The starting design was a nanobody modelled against a DUF4240 domain-containing protein from an unclassified Kitasatospora.

Target sequence: MTDVLAELPLERILDYDERFHAVHESVYRWDVWAASYLIGGWFSDDGFIDFRAGLISLGREWFERVAAAPDSLADHPLVDSSGSVDDLEEALLQEDANYAALGAYARVTGVKDSYYDAQEARAASRPKREDIEPDMGEKWDFEDDGEMRRRLPRLAALCLEKDDDDEEGDED

Starting nanobody: EVQLVESGGGLVQTGDSLRLSCAASGSAVRYYSLAWFRQAPGKQRELVARVSDDGITEYADFAKVRFTISRDTAKQTVYLQMSSLRPEDTAVYYCAVLRRRGDYWGQGTQVTVSS

Predicted starting complex, target first:
């Protein structure tokens, strides 16, 4: 992505960056975070930042499916025939995607920190209503496997250990 | 897939120091806790130390004073600095990536402490 963006005029790089952050913020929700927790066990802000960049990197169709219903990640082609989510996890941890516009902007200008000044200047030129806290939806205890099975049943079936009496305990 | 390669084991004498290293592959590793375990002959594998992705450490009681765990996120490497080694520290030392969905383990490196 950085290489593609670096071919663009500086204003287009910042247009991309603004859309990326808006889309990234649109999935800043507890149900999406719960999916991150099931797949990778990440409850940290940094882990969730990278996970949401990973969702964007899956492409528009998959992003929209997951944004509407995070449990739909269980259907992703990167879930292998044994039910392993390891390849999906690898694809979703996209730290570098968060910095694509920063990297492209610095490359084009030749000035390491020019991106931050430009971003701040663009933000200051808009009417300010963006102090509103995001609506994250309902929070629950991610350590509660019963809640996870109820709320994200398909991902939980792939990611949680089965009960000790694992005869027909899975309710799928 | 995560792969773990330990190094730094060997034969040392009582009172010596030794540094174990473990190189981890895979981009997901930076988000997990890394740990050292050990297993002496005829005993159960036991935690030595662990370090979270944000640098928080936990030690077994026998390790608290003599051992230090650290990680280098840029190199995806975890270290165990062992000092004042004793014969009872003789074991195979295993590197691990701790995950909710199941841990990854290295092959282990032998540490032998002679009297």
């Amino acid at each position: 992505m950085t290489d593609v963006l670096a071919e663009l005029p500086l204003e287009r790089i910042l247009d991309y960056d603004e859309r990326f952050h808006a889309v990234h913020e649109s999935v800043y929700r507890w149900d999406v975070w719960a999916a991150s927790y099931l797949i990778g066990g990440w409850f940290s802000d940094d882990g969730f930042i990278d996970f949401r960049a990973g969702l964007i990197s899956l492409g528009r169709e998959w992003f929209e499916r997951v944004a509407a219903a995070p449990d739909s990640l269980a259907d992703h082609p990167l879930v292998d025939s044994s039910g392993s989510v390891d390849d999906l996890e690898e694809a979703l941890l996209q730290e570098d995607a968060n910095y694509a516009a920063l990297g492209a902007y610095a490359r084009v200008t030749g000035v390491k920190d020019s991106y931050y000044d430009a971003q701040e200047a663009r933000a200051a030129s808009r009417p300010k209503r963006e102090d509103i806290e995001p609506d994250m939806g309902e929070k629950w205890d991610f350590e509660d496997d019963g809640e996870m099975r109820r709320r994200l049943p398909r991902l939980a079936a792939l990611c949680l250990e089965k009960d000790d009496d694992d005869e027909e305990g899975d309710e799928d | 897939e995560v792969q773990l390669v330990e190094s730094g084991g060997g034969l040392v004498q009582t009172g010596d120091s030794l540094r174990l290293s473990c190189a981890a592959s895979g981009s997901a590793v930076r988000y997990y806790s890394l740990a050292w375990f050990r297993q002496a002959p005829g005993k159960q594998r036991e935690l030595v130390a662990r370090v979270s992705d944000d640098g928080i450490t936990e030690y077994a009681d026998f390790a608290k004073v003599r051992f230090t765990i650290s990680r280098d996120t840029a190199k995806q490497t975890v270290y165990l600095q062992m000092s004042s080694l004793r014969p009872e520290d003789t074991a195979v030392y295993y590197c691990a990536v701790l995950r909710r969905r199941g841990d990854y383990w290295g092959q282990g490196t032998q540490v032998t402490v002679s009297s």

Residues are numbered sequentially along each chain, with no antibody numbering scheme. Nothing here was measured: all structures and effects on binding were computed.

The nanobody sat on an acidic, largely helical surface. In CDR1, S27 hydrogen-bonded to target E90, A28 rested against E89, and R30 formed salt bridges with D50 and E95. Binder Y31 and Y32 flanked target W42 and hydrogen-bonded to D50 and E89, respectively. In CDR3, R99 and R101 paired with target D86 and E89, R100 paired with E143 and D145, and Y104 hydrogen-bonded to D86.

Each round mutated the best design so far and was judged against it. Mutations were carried forward only if predicted affinity rose.

## Round 1: positions 30 and 101

R30→Y with R101→N was predicted to be very harmful. Besides its salt bridges, binder R101 had hydrogen-bonded to the backbone of target I39 and packed against I39, V85 and C159. Asparagine is shorter and uncharged, and tyrosine could not replace the charge at position 30. The variant had no reliable pose, and the two effects could not be separated.

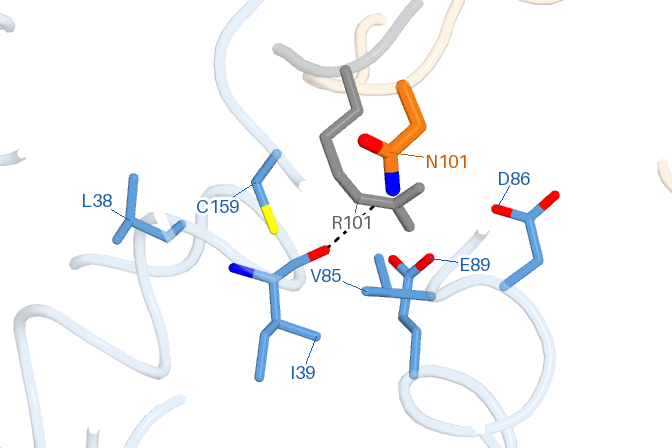
R101→N near target I39, V85, D86, E89 and C159, with the old side chain gray, the new one orange and target residues blue. In every panel, a dashed line is a polar contact in that particular model; the text goes by what most predictions agree on, which may be fewer bonds.

## Round 2: position 30

R30→A was predicted to be harmless, though it brought no gain and was not kept. Alanine gave up the salt bridges to target D50 and E95 and made no lasting contact. Those bridges apparently contributed little, which casts suspicion on R101→N in round 1, although tyrosine at 30 might have had its own cost.

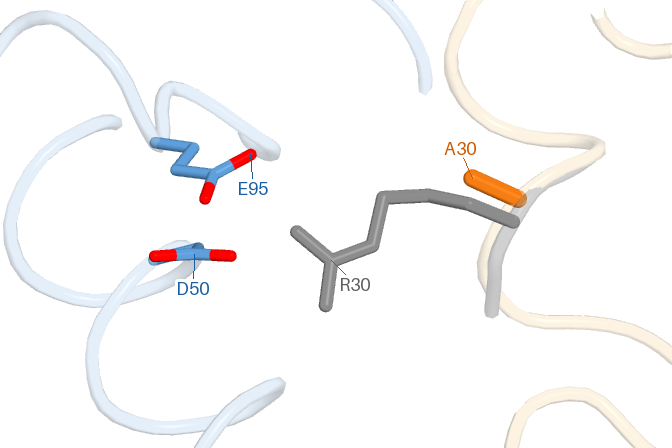
R30→A beside target D50 and E95.

## Round 3: positions 27 and 31

With S27→D and Y31→D, predicted affinity fell sharply. Binder S27 had bonded to target E90, while Y31 had lain against W42, G47, D50 and L93. No dependable pose emerged. Carboxylates facing E90 and D50 probably met repulsion, and the aromatic packing surface was gone too.

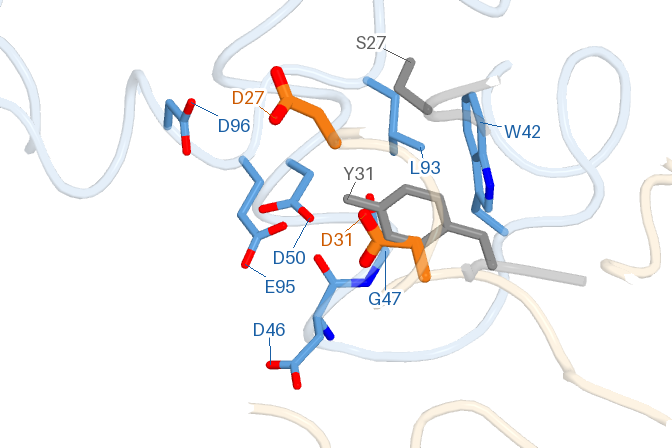
Y31→D and S27→D, with target W42, G47, D50, L93 and E95.

## Round 4: position 30

R30→E was predicted to be harmful, and the model no longer placed the nanobody with confidence. Glutamate reversed the charge that had faced target D50 and E95. Since alanine was tolerated, the likely cause was added repulsion more than the missing salt bridges.

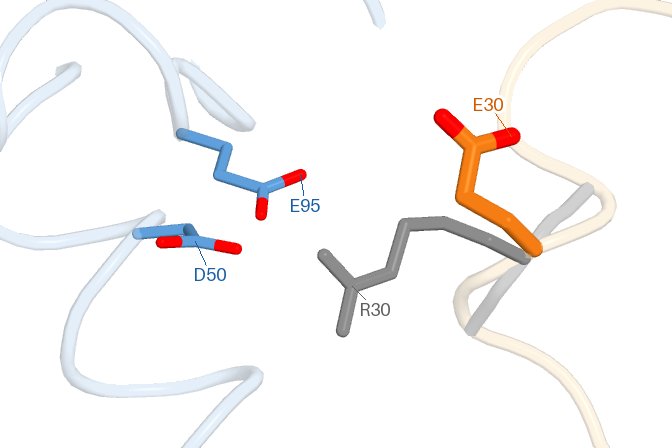
R30→E beside target D50 and E95.

## Round 5: positions 32 and 101

Predicted affinity dropped steeply after Y32→D and R101→Y. Binder Y32 had packed on target G40, W42 and E89, bonding to E89 and the G40 backbone. Aspartate would bring a like charge toward E89, while tyrosine at 101 could not form salt bridges with D86 and E89. With the pose unresolved, either could have been responsible.

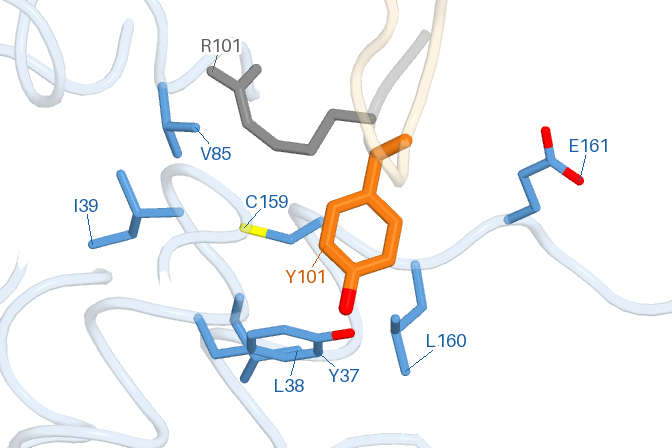
R101→Y laid onto the earlier design's pose, among target Y37, I39, V85, C159 and L160.

## Round 6: positions 30 and 101

R30→G plus R101→K lowered predicted affinity and left the pose uncertain. Lysine kept the positive charge but lacked arginine's flat guanidinium group, which may be needed to engage target D86, E89 and the I39 backbone together. Glycine could also have loosened CDR1, so lysine could not be blamed alone.

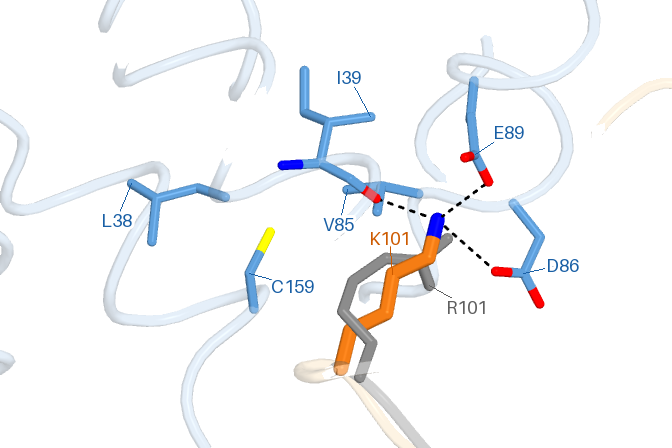
R101→K near target I39, V85, D86, E89 and C159.

## Round 7: positions 27 and 100

The pairing of S27→W and R100→Y was predicted to be strongly harmful. Binder R100 had packed on target Y37 while pairing with E143 and D145; tyrosine might preserve the packing but not the charge. Tryptophan added bulk where serine had bonded to target E90. No trustworthy pose was available to distinguish these explanations.

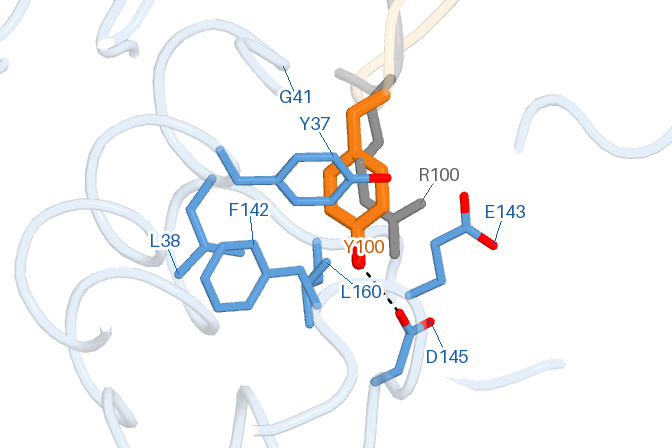
R100→Y near target Y37, F142, E143, D145 and L160.

## Round 8: positions 98 and 102

Predicted affinity rose with L98→W and G102→S, and both were kept. Neither original residue had touched the target consistently. W98 now grazed target Y37 and E143, while S102 remained out of contact.

Elsewhere, binder R50 gained a salt bridge to target E143, D53 a hydrogen bond to S44, and R100 packing on L160. Binder Y32 lost its bond to target G40, R99 its bridge to D86, and R101 its packing on I39. The benefit may have come from a reseating that drew CDR2 in, since the mutated residues' own contacts explained little.

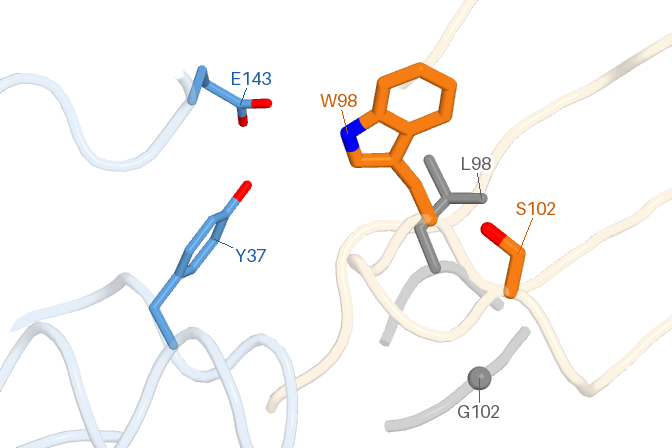
L98→W and G102→S with target Y37 and E143, the old binder laid onto the new pose.

## Round 9: positions 28 and 32

A28→W together with Y32→F caused a large fall in predicted affinity. Binder A28 had only brushed target E89 and L93, and tryptophan may have been too big there. Phenylalanine kept the ring that lay on target W42 but lacked the hydroxyl that bonded to E89. Both explanations remained tentative without a credible pose.

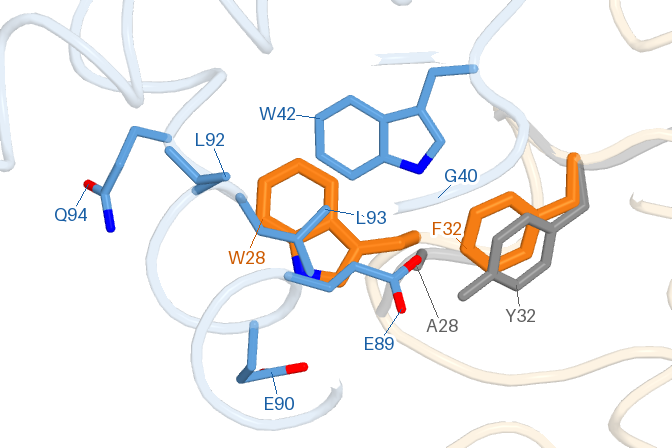
Y32→F and A28→W laid onto the earlier design's pose, near target W42, E89, E90 and L93.

## Round 10: positions 28 and 52

A28→L and S52→N were predicted to be helpful and were carried forward. Leucine turned alanine's glancing contact into packing against target E89, E90 and L93; even glutamates offer nonpolar carbons to lean on. N52 reached target W42, which serine had not. Binder S33 and R50 also settled against W42, S33 bonding to its backbone, as Y31 and Y32 left it. Closer fit at either mutated position could explain the gain.

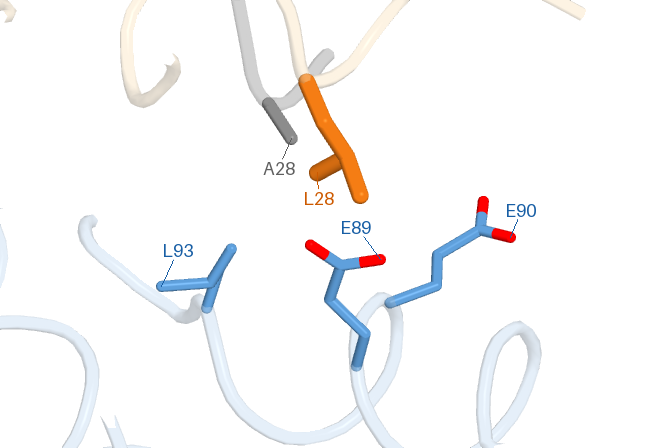
A28→L beside target E89, E90 and L93.

## Round 11: positions 30 and 32

R30→E combined with Y32→F was predicted to be severely harmful. The nanobody adopted a different pose: position 30 lost its salt bridge to target E95 and found no steady partner, and F32 lay against D45 instead of bonding to E89. R30→E had already been unfavorable alone, so the cost of removing the hydroxyl stayed unknown.

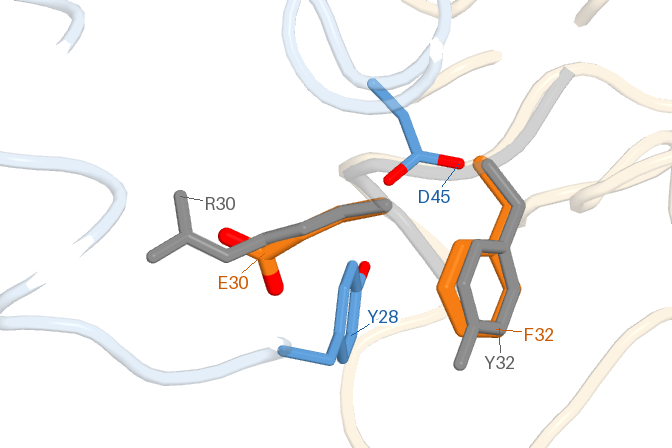
Y32→F and R30→E with target Y28 and D45, the old binder laid onto the new pose.

## Round 12: positions 27 and 33

S27→R and S33→A raised predicted affinity, and both joined the best design so far. Where serine had by now scarcely reached target E90, R27 formed a salt bridge with it and hydrogen-bonded to the backbones of E90 and L93. A33 still packed on target W42, without serine's backbone bond.

Binder D53 gained packing on target F43, while L28 lost L93 and R100 lost its bridge to E143. Arginine's reach and charge offered the likeliest explanation, though the mutation was never tried alone.

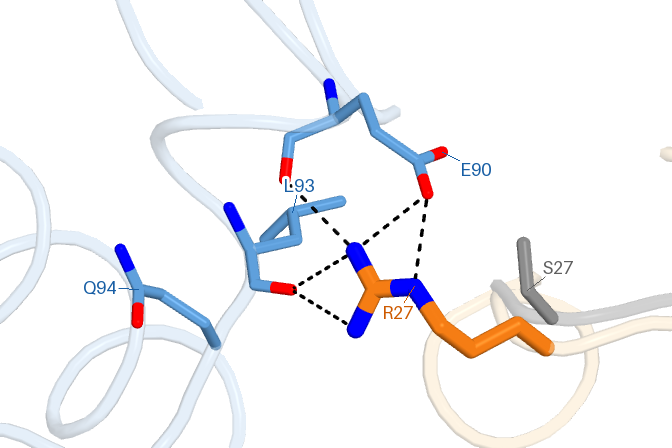
S27→R beside target E90, L93 and Q94.

## Round 13: positions 28 and 52

Predicted affinity fell after L28→F and N52→S. F28 packed on target E90 and L93 instead of E89 and E90, and S52 no longer reached W42. Binder R27 lost its backbone hydrogen bonds and A33 its contact with target W42, although R99 gained packing on G40. The larger ring may have nudged CDR1 aside, and undoing N52 may have added to the loss.

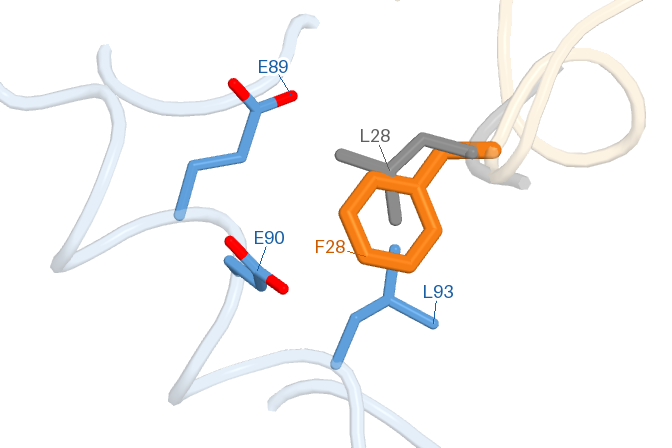
L28→F beside target E89, E90 and L93.

## Round 14: positions 53 and 101

D53→I with R101→V was predicted to be highly harmful, leaving no convincing pose. Binder D53 had packed on target F43 and S44 and bonded to both the side chain and backbone of S44. R101 had still held target D86, E89 and the I39 backbone. Neither hydrocarbon side chain could reproduce those polar interactions.

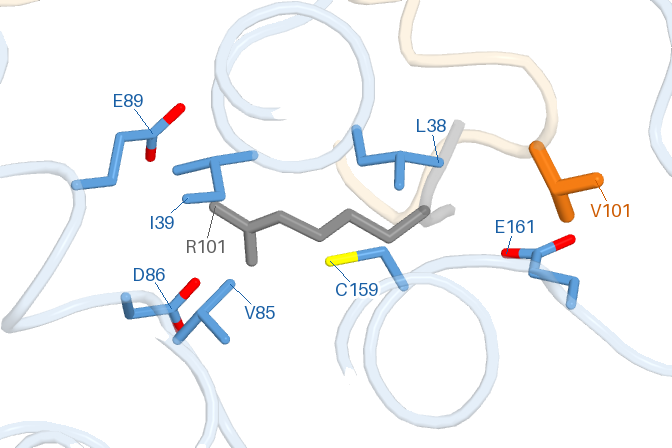
R101→V laid onto the earlier design's pose, near target I39, V85, D86, E89 and C159.

## Round 15: positions 32 and 56

Y32→N and I56→F reduced predicted affinity. N32 bonded to the backbone of target G40 but gave up tyrosine's packing and hydrogen bond with E89. F56 lost isoleucine's contact with target W42, as did binder A33 and R50, and R30 lost a bridge to target D50. New contacts from binder L28 to target L93 and from W98 to Y37 apparently did not compensate.

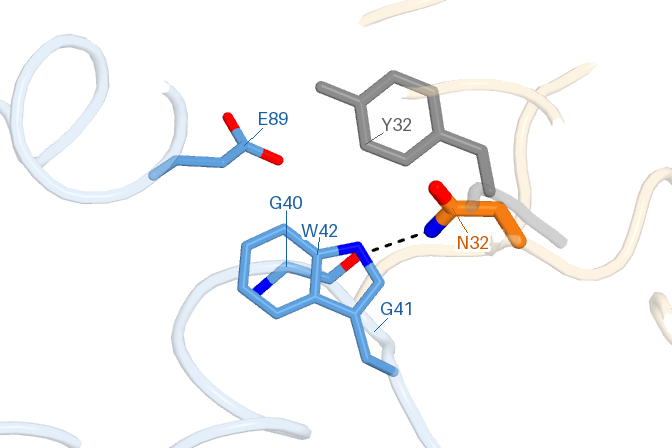
Y32→N near target G40, G41, W42 and E89.

## Round 16: position 103

D103→S alone was predicted to be helpful and was kept. Binder D103 had sat close to the like charge of target D86. Serine made no stable contact, and binder Y31 and R100 lost packing on target G47 and L38, respectively. The gain therefore most plausibly came from relieving repulsion.

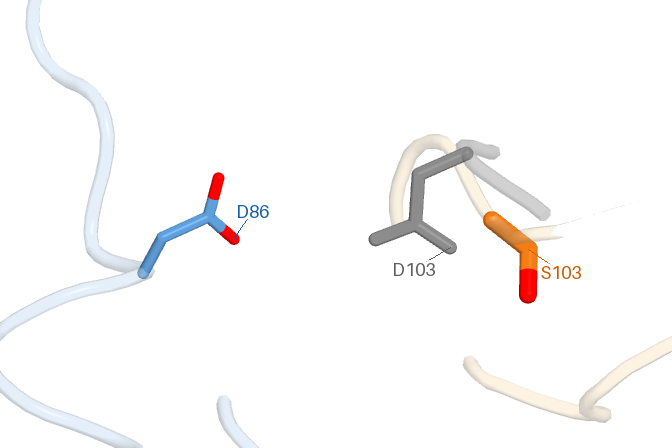
D103→S beside target D86.

## The resulting design

The best design overall carried S27→R, A28→L, S33→A, S52→N, L98→W, G102→S and D103→S. Its predicted affinity was far above that of the start, and its interface was modelled with confidence.

Final nanobody: EVQLVESGGGLVQTGDSLRLSCAASGRLVRYYALAWFRQAPGKQRELVARVNDDGITEYADFAKVRFTISRDTAKQTVYLQMSSLRPEDTAVYYCAVWRRRSSYWGQGTQVTVSS

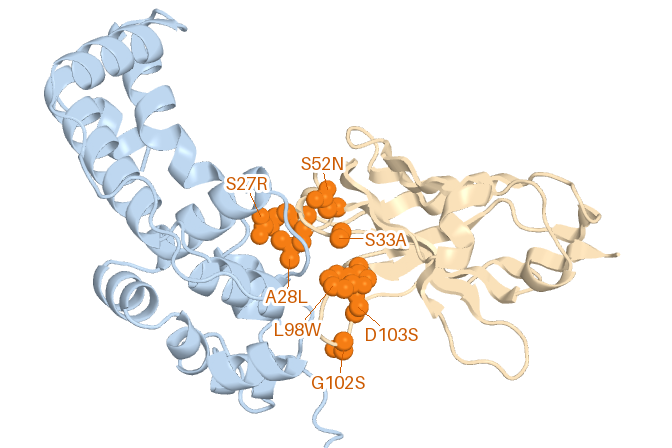
The whole final complex, with the target pale blue, the binder pale orange and side chains that differ from the start as orange spheres.

The predictions favored long, positive side chains against this target's acids: binder R27 at target E90, R99 and R101 at D86 and E89, and R100 at D145. Every variant replacing R101 fared worse, even with lysine, though each carried a second mutation. R30 was dispensable provided it did not turn acidic, with alanine the replacement shown to be tolerated.

They also favored close packing around target W42, supplied by binder A33, R50, N52, I56, E58 and W98. The favored designs kept Y31 and Y32, which combined packing with hydrogen bonds to target D50 and E89, and had leucine at 28 rather than an aromatic ring. These preferences rested on paired mutations.

The clearest thing to avoid was a binder acid facing a target acid, as single mutations at 30 and 103 indicated. Acids with a suitable partner, such as binder D53 at target S44, fitted well in the models. Binder D54 remained near target D46, an untested place where removing a negative charge might raise predicted affinity further.